# Minibinder design against a Cupriavidus antibiotic biosynthesis monooxygenase

The target is an antibiotic biosynthesis monooxygenase from an unclassified Cupriavidus.

Target sequence: MKPIAIIATITADPGAEAAVRDALMTAVPLVRQEPGCERYELLADIVNERSYVMVERWHSESDLEAHTKSPAFTQLASALAGIAKLSISRLTPMA

Starting minibinder: MSKKEKKERKKRIRKRIKNTLAFIEMIKKQLEDPSVPENEKEYLRMMKDGLEDAVMDLKMALSQ

In silico complex, binder last:
Amino acid sequence: MKPIAIIATITADPGAEAAVRDALMTAVPLVRQEPGCERYELLADIVNERSYVMVERWHSESDLEAHTKSPAFTQLASALAGIAKLSISRLTPMA
Amino acid sequence: MSKKEKKERKKRIRKRIKNTLAFIEMIKKQLEDPSVPENEKEYLRMMKDGLEDAVMDLKMALSQ
């Protein structure tokens, strides 16, 4: 199986920083329990206080696909709707 | 489950559907944006498909 890495940048709208942070913090322990989740690490941007980064590693594309339907992810998507912007890189781990 | 509990459950499900659909609309706009890289669009399509499946499940739960 080919592992997949994801770098997701979540930028909160002005004034929504705490709501976005709380939604992401809630998702972390839930997503880490999902099949194939090898890494799910939430980072805060040192410079931009509205920006958060999720560093992810999934065992396979099938596991990542299942994640996109999971209760934890749909809860997160629902919580972020209308208060954050998302930028994503799908990557192949090399080392 | 009491009548009050059923009403509150349905309210939560409807809110989840509404917000998830709003998130899906954001994804659709990014898929139409030529400045978004193709490798990002590949995952955005997977996310959209997964969230659409989740909405279908929520709608079935609402009808029960």
């Amino acid at each position: 199986m080919k592992p997949i890495a994801i770098i997701a940048t979540i930028t909160a709208d002005p004034g929504a920083e705490a709501a976005v942070r709380d939604a992401l913090m809630t998702a972390v322990p839930l997503v880490r329990q999902e099949p194939g989740c090898e890494r799910y690490e939430l980072l805060a941007d040192i410079v931009n206080e509205r920006s958060y980064v999720m560093v992810e590693r999934w065992h396979s594309e099938s596991d990542l696909e299942a994640h996109t339907k999971s209760p934890a992810f749909t809860q997160l998507a629902s919580a972020l709707a209308g208060i954050a912007k998302l930028s994503i890189s799908r990557l192949t781990p090399m080392a | 489950m009491s009548k009050k509990e059923k009403k509150e459950r349905k309210k939560r499900i409807r809110k989840r559907i509404k917000n998830t659909l709003a998130f899906i609309e954001m994804i659709k706009k990014q898929l139409e944006d030529p400045s978004v890289p193709e490798n990002e669009k590949e995952y955005l399509r997977m996310m959209k498909d997964g969230l659409e499946d989740a909405v279908m499940d929520l709608k079935m739960a609402l009808s029960q």

All structures and binding outcomes here are computed, and none has been measured.

## Around the target's Ala77

The binder variant with asparagine in place of Thr20 is predicted to engage the target far less strongly than the starting design. Thr20, in the binder's first helix, only grazes the target's Thr74 and Ser78. The variant cannot be placed reliably on the target, and such light contacts do not explain so large a loss.

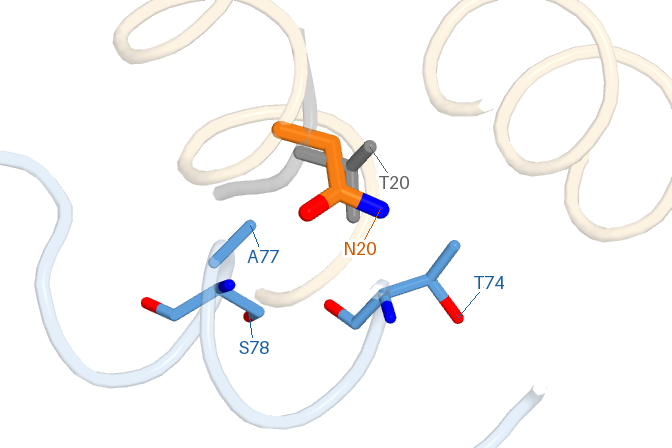
Asparagine in place of binder Thr20, near target Thr74, Ala77 and Ser78, with the old side chain gray, the new one orange and target residues blue. These views use one predicted model apiece and draw its polar contacts as dashes; the description keeps to bonds found in a majority of the models.

When isoleucine is introduced in place of Phe23, the modelled complex is much weaker. The phenylalanine reaches from the first helix to lie against the target's Ala77 and Ala81, and with isoleucine no dependable binding arrangement emerges. Alanines leave room for a broad ring, which a shorter, branched side chain probably cannot fill.

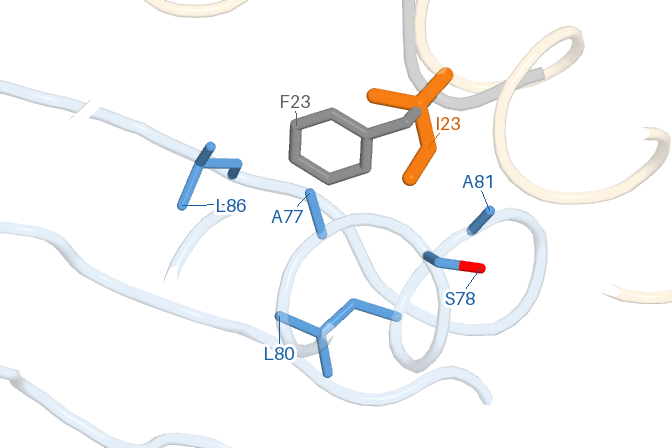
Isoleucine in place of binder Phe23, with target Ala77, Ser78, Leu80, Ala81 and Leu86.

Put phenylalanine in place of Leu51 and the result is a steep decline in predicted binding. Leu51, in the binder's second helix, nestles against the target's Phe73, Thr74 and Ala77. The variant's position on the target is uncertain, but a likely reading is that this spot fits leucine closely and cannot take a rigid ring.

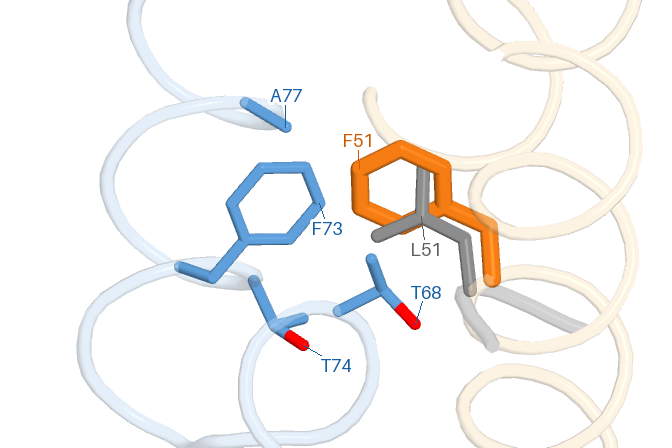
Phenylalanine in place of binder Leu51, with target Thr68, Phe73, Thr74 and Ala77.

The candidate with tyrosine in place of Phe23 is expected to bind far less strongly than the starting design, and it too lacks a trustworthy placement. Tyrosine keeps the ring but brings a hydroxyl to the nonpolar patch at the target's Ala77 and Ala81. Together with isoleucine, this suggests that the site needs both the shape and the nonpolar character of phenylalanine.

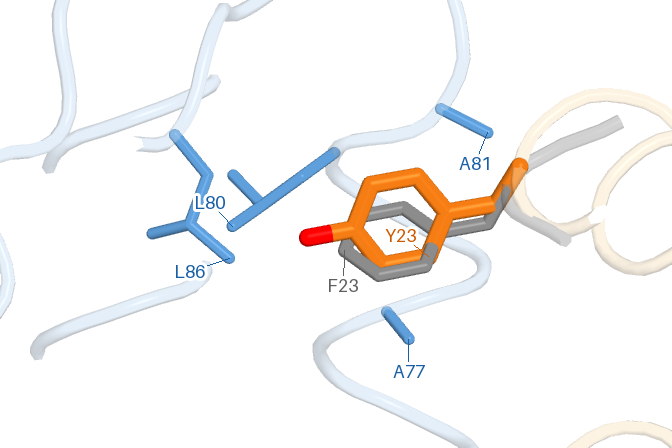
Tyrosine in place of binder Phe23, with target Ala77, Leu80, Ala81 and Leu86.

## Along the binder's second helix

With phenylalanine in place of Glu40, the computed complex is much weaker. The glutamate lies along the target's strand at Ser87 and Ile88 and hydrogen-bonds to the Ile88 backbone. The variant has no well-defined position on the target, perhaps because a phenyl ring cannot satisfy that polar backbone group.

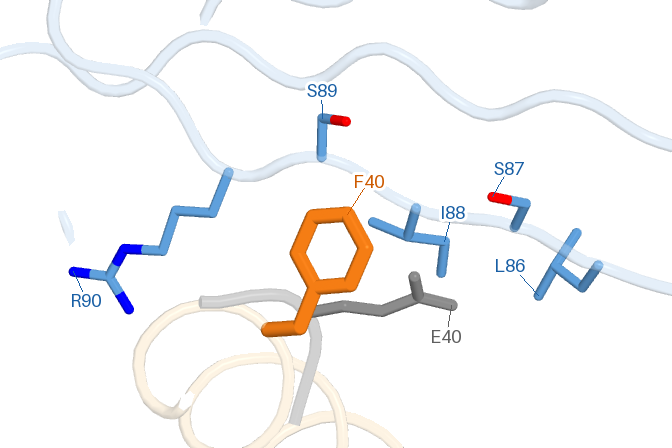
Phenylalanine in place of binder Glu40, with target Leu86, Ser87, Ile88, Ser89 and Arg90.

Introduce tryptophan in place of Gly50 and there is little shift in predicted binding. Glycine only brushes the target's Thr68 and Lys69, whereas tryptophan spreads across both and onto Glu61, Leu64 and Glu65. The binder moves as well. Its Arg16 leaves the target's Gln75 for Pro71 and a hydrogen bond to the Lys69 backbone, and its Asn19 meets Thr74. Meanwhile, binder Phe23 loses target Ala81, and binder Glu40 loses its hydrogen bond to target Ile88. Gains and losses appear to cancel, and the mutation is not kept.

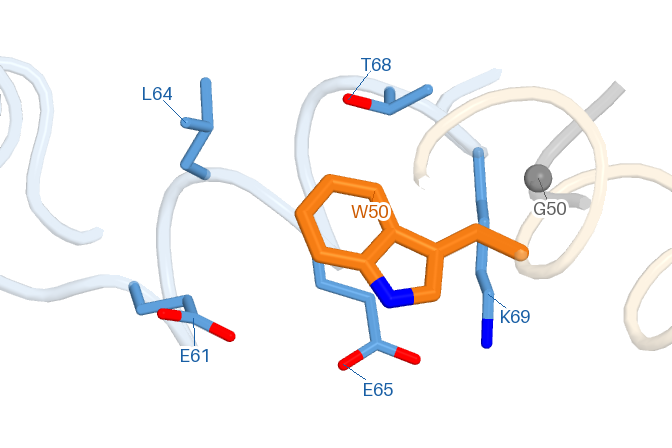
Tryptophan in place of binder Gly50, with target Glu61, Leu64, Glu65, Thr68 and Lys69.

The variant with glutamate in place of Lys59 is predicted to engage the target about as strongly as the starting design. Neither side chain makes lasting contact with the target, which probably explains why reversing the charge matters so little. Lys59 stays.

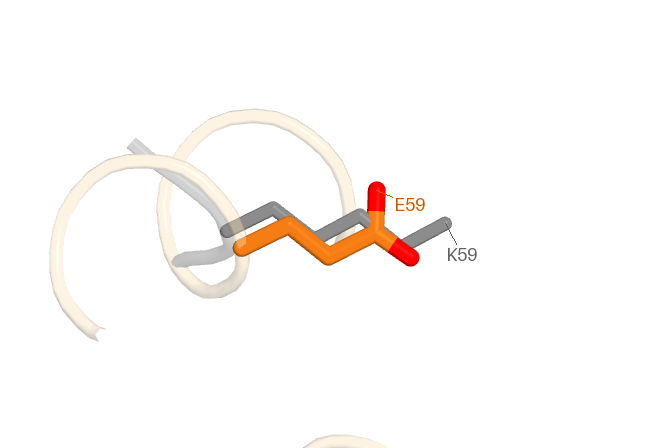
Glutamate in place of binder Lys59, with no target residue close enough to draw.

When glutamate goes in place of Gly50, the modelled complex is far weaker, with no reliable placement. Size alone is an unlikely cause, since tryptophan is accommodated through a shift of the binder. More plausibly, a charged group is costly in the narrow space beside the target's Thr68, despite the neighboring Lys69.

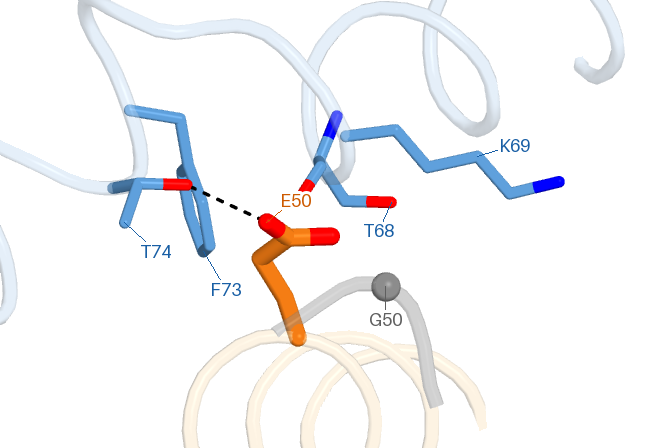
Glutamate in place of binder Gly50, with target Thr68, Lys69, Phe73 and Thr74.

Put leucine in place of Glu40 and predicted binding falls sharply, leaving the binder's position unresolved. Leucine is smaller than phenylalanine but equally unable to hydrogen-bond to the target's Ile88 backbone. The shared outcome points to lost polarity more than to bulk.

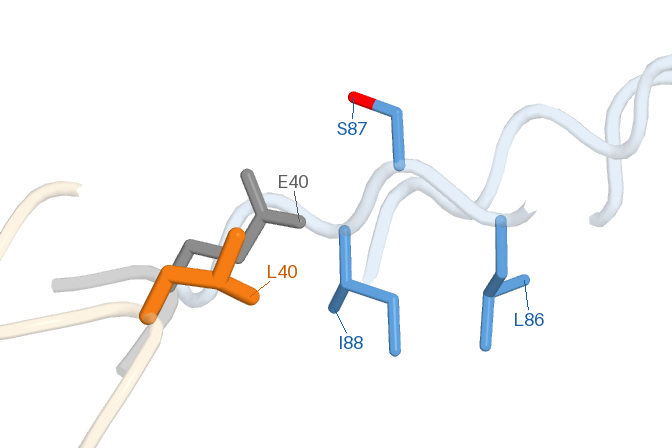
Leucine in place of binder Glu40, with target Leu86, Ser87 and Ile88.

## The target's surface from Lys69 to Leu86

The candidate with tyrosine in place of Arg16 is expected to bind about as strongly as the starting design. Arginine, in the first helix, rests against the target's Gln75, while tyrosine only skims Gln75 and Ser78. The arginine contact seems to contribute little, and the ring finds nothing better, so the mutation is set aside.

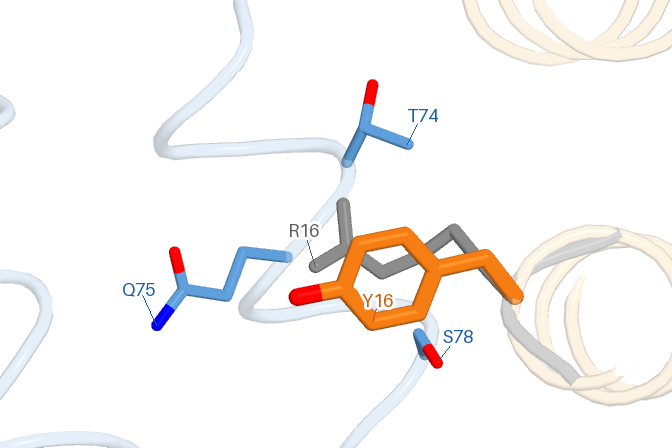
Tyrosine in place of binder Arg16, with target Thr74, Gln75 and Ser78.

With proline in place of Asp53, the computed complex is weaker. Aspartate forms a salt bridge with the target's Lys69, and proline makes no steady contact. Proline also lacks the backbone NH that a helix needs, so the loss could reflect a disturbed second helix as well as the missing charge pair.

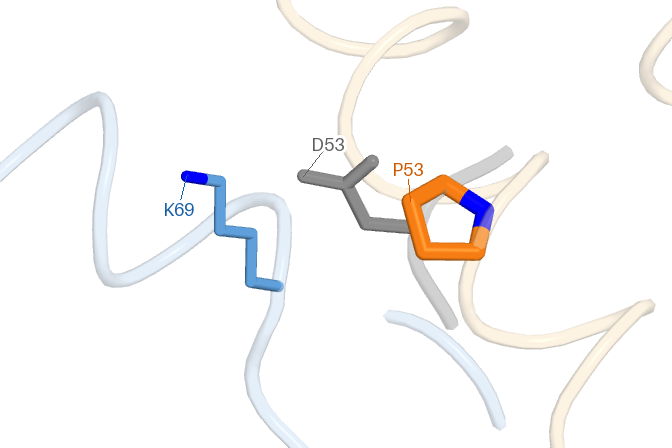
Proline in place of binder Asp53, with target Lys69.

Introduce leucine in place of Met26 and predicted binding declines steeply. Met26, in the first helix, lightly touches the target's Ala84 and Leu86, and the leucine variant settles into no dependable arrangement. Methionine's reach and flexibility may matter, though these faint contacts do not account for the size of the effect.

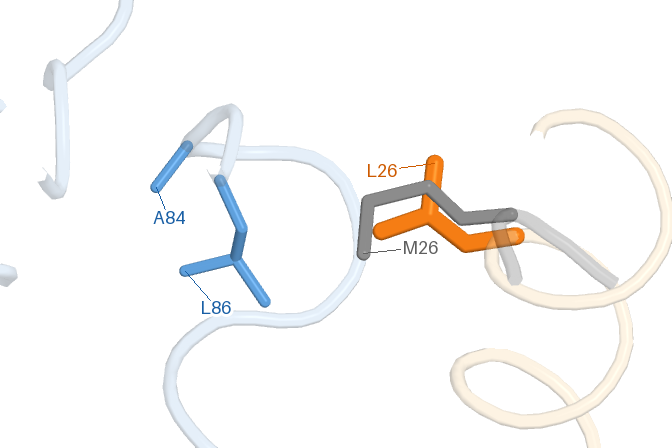
Leucine in place of binder Met26, with target Ala84 and Leu86.

The variant with aspartate in place of Asn19 is predicted to engage the target less strongly than the starting design. Both side chains sit against the target's Ser78, although elsewhere binder Glu40 loses touch with target Ser87. Since the shape is nearly unchanged, the likely cost is holding a negative charge against an uncharged part of the target.

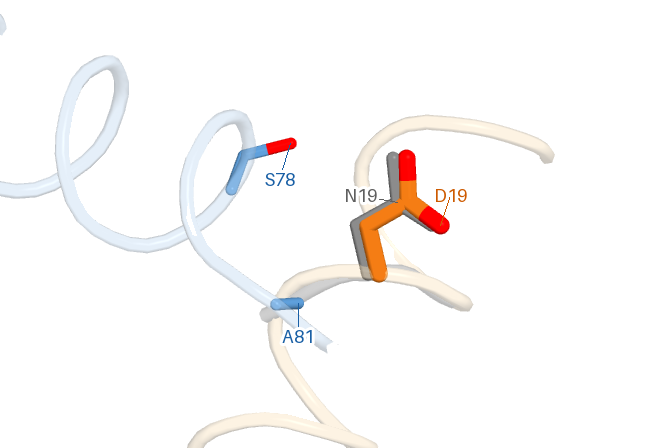
Aspartate in place of binder Asn19, with target Ser78 and Ala81.

When methionine is introduced in place of Gln30, the modelled complex is tighter. Both residues only graze the target's Leu86 from the first helix, so the contacts do not explain the gain. A nonpolar side chain may simply be a better neighbor for leucine than an amide is. Met30 is carried forward, and this candidate becomes the best design so far.

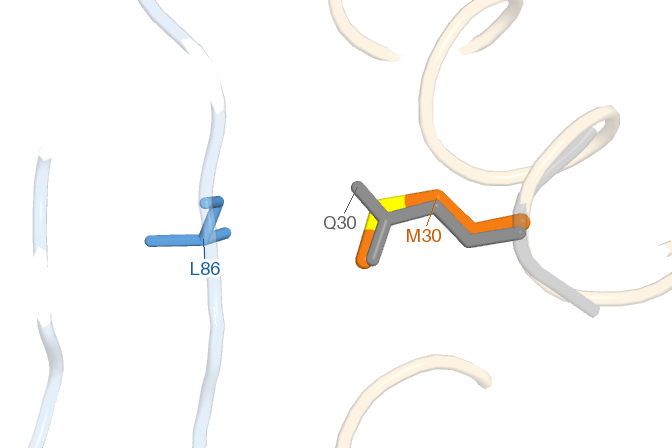
Methionine in place of binder Gln30, with target Leu86.

## Polar contacts at the target's Ile88 and Gln75

Put glutamine in place of Glu40 and predicted binding stays about level with the best design so far. Glutamine keeps both the contact with the target's Ile88 and the hydrogen bond to its backbone. It no longer rests on Ser87, and binder Met47 loses target Leu86. Hydrogen bonding therefore seems more important here than negative charge. With nothing gained, Glu40 stays.

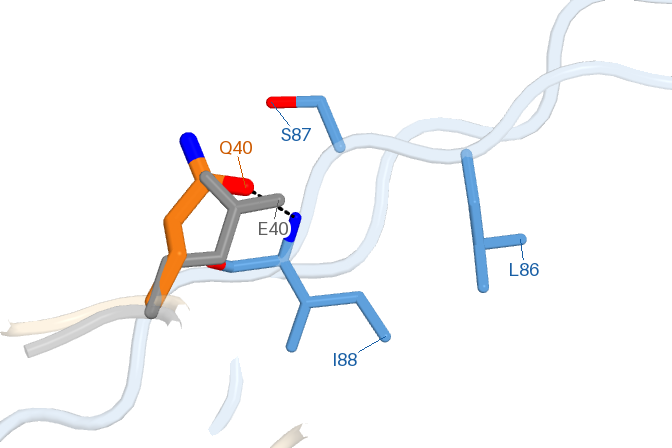
Glutamine in place of binder Glu40, with target Leu86, Ser87 and Ile88.

The candidate with lysine in place of Glu40 is expected to bind less strongly than the best design so far. Lysine still touches the target's Ile88 but hydrogen-bonds to Ser87 instead of the Ile88 backbone. Binder Glu42 comes close to the like-charged target Glu61, and binder Met47 again loses target Leu86. The variants at this position suggest a preference for a side-chain oxygen that can accept a backbone hydrogen bond, which lysine lacks.

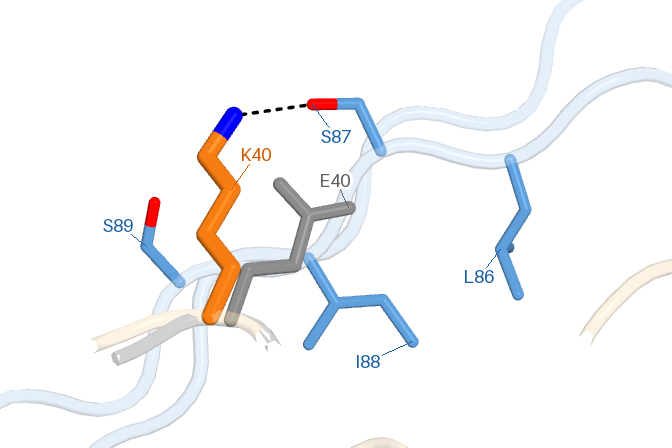
Lysine in place of binder Glu40, with target Leu86, Ser87, Ile88 and Ser89.

With lysine in place of Arg16, the computed complex is tighter than that of the best design so far. Arginine merely rests against the target's Gln75, whereas lysine hydrogen-bonds to it. That bond plausibly supplies the gain, since tyrosine, which forms none, brings no improvement. Lys16 is kept alongside Met30.

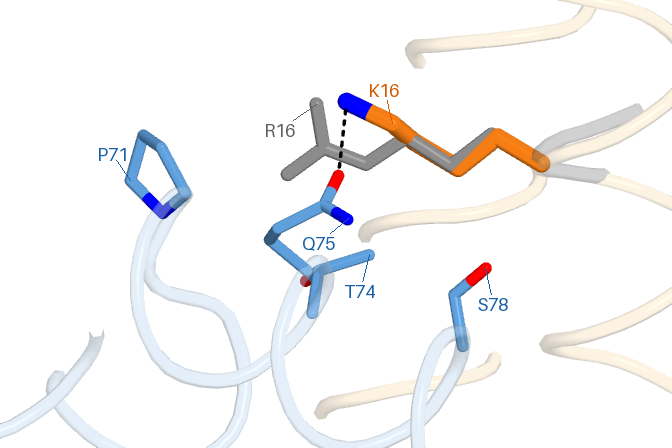
Lysine in place of binder Arg16, with target Pro71, Thr74, Gln75 and Ser78.

## The interface as a whole

The best design overall has lysine in place of Arg16 and methionine in place of Gln30. It is predicted to bind far better than the starting design, with a confidently modelled interface.

Final minibinder: MSKKEKKERKKRIRKKIKNTLAFIEMIKKMLEDPSVPENEKEYLRMMKDGLEDAVMDLKMALSQ

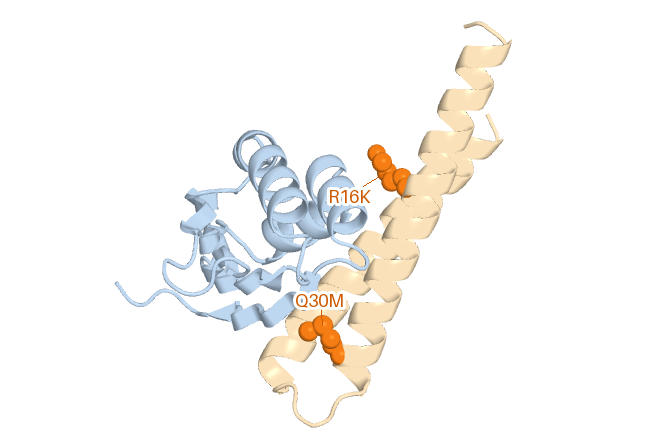
The whole final complex, with the target pale blue, the binder pale orange and the side chains that differ from the start as orange spheres.

The predictions favor a closely fitted nonpolar center. Binder Phe23 covers the target's Ala77, Leu80 and Ala81, binder Leu51 meets Phe73, Thr74 and Ala77, and binder Met26 lies against Leu86. Even conservative replacements at these positions are strongly disfavored, while methionine is preferred to glutamine at nearby position 30.

The second helix supplies further contacts that no mutation tests. Its Tyr43 sits against the target's Ile6, Leu64, Thr68 and Ile88, and its Met46 against Glu61, Leu64, Glu65 and Thr68. Its Met47 touches the target's Phe73 and Ile88, and its Ala54 touches Thr74. The backbones of binder Met46 and Leu51 also hydrogen-bond with target Thr68.

Around that center, the predictions favor specific polar partners: lysine at binder position 16 for the target's Gln75, neutral asparagine at 19 for Ser78, and glutamate or glutamine at 40 for the Ile88 backbone. Binder Asp53 remains beside target Lys69, although the final model shows contact without the salt bridge.

On the binder, the predictions argue against nonpolar residues or lysine at 40, negative charge at 19 or 50, asparagine at 20 and proline at 53. Tryptophan at 50, tyrosine at 16 and glutamate at 59 are tolerated but bring no predicted benefit.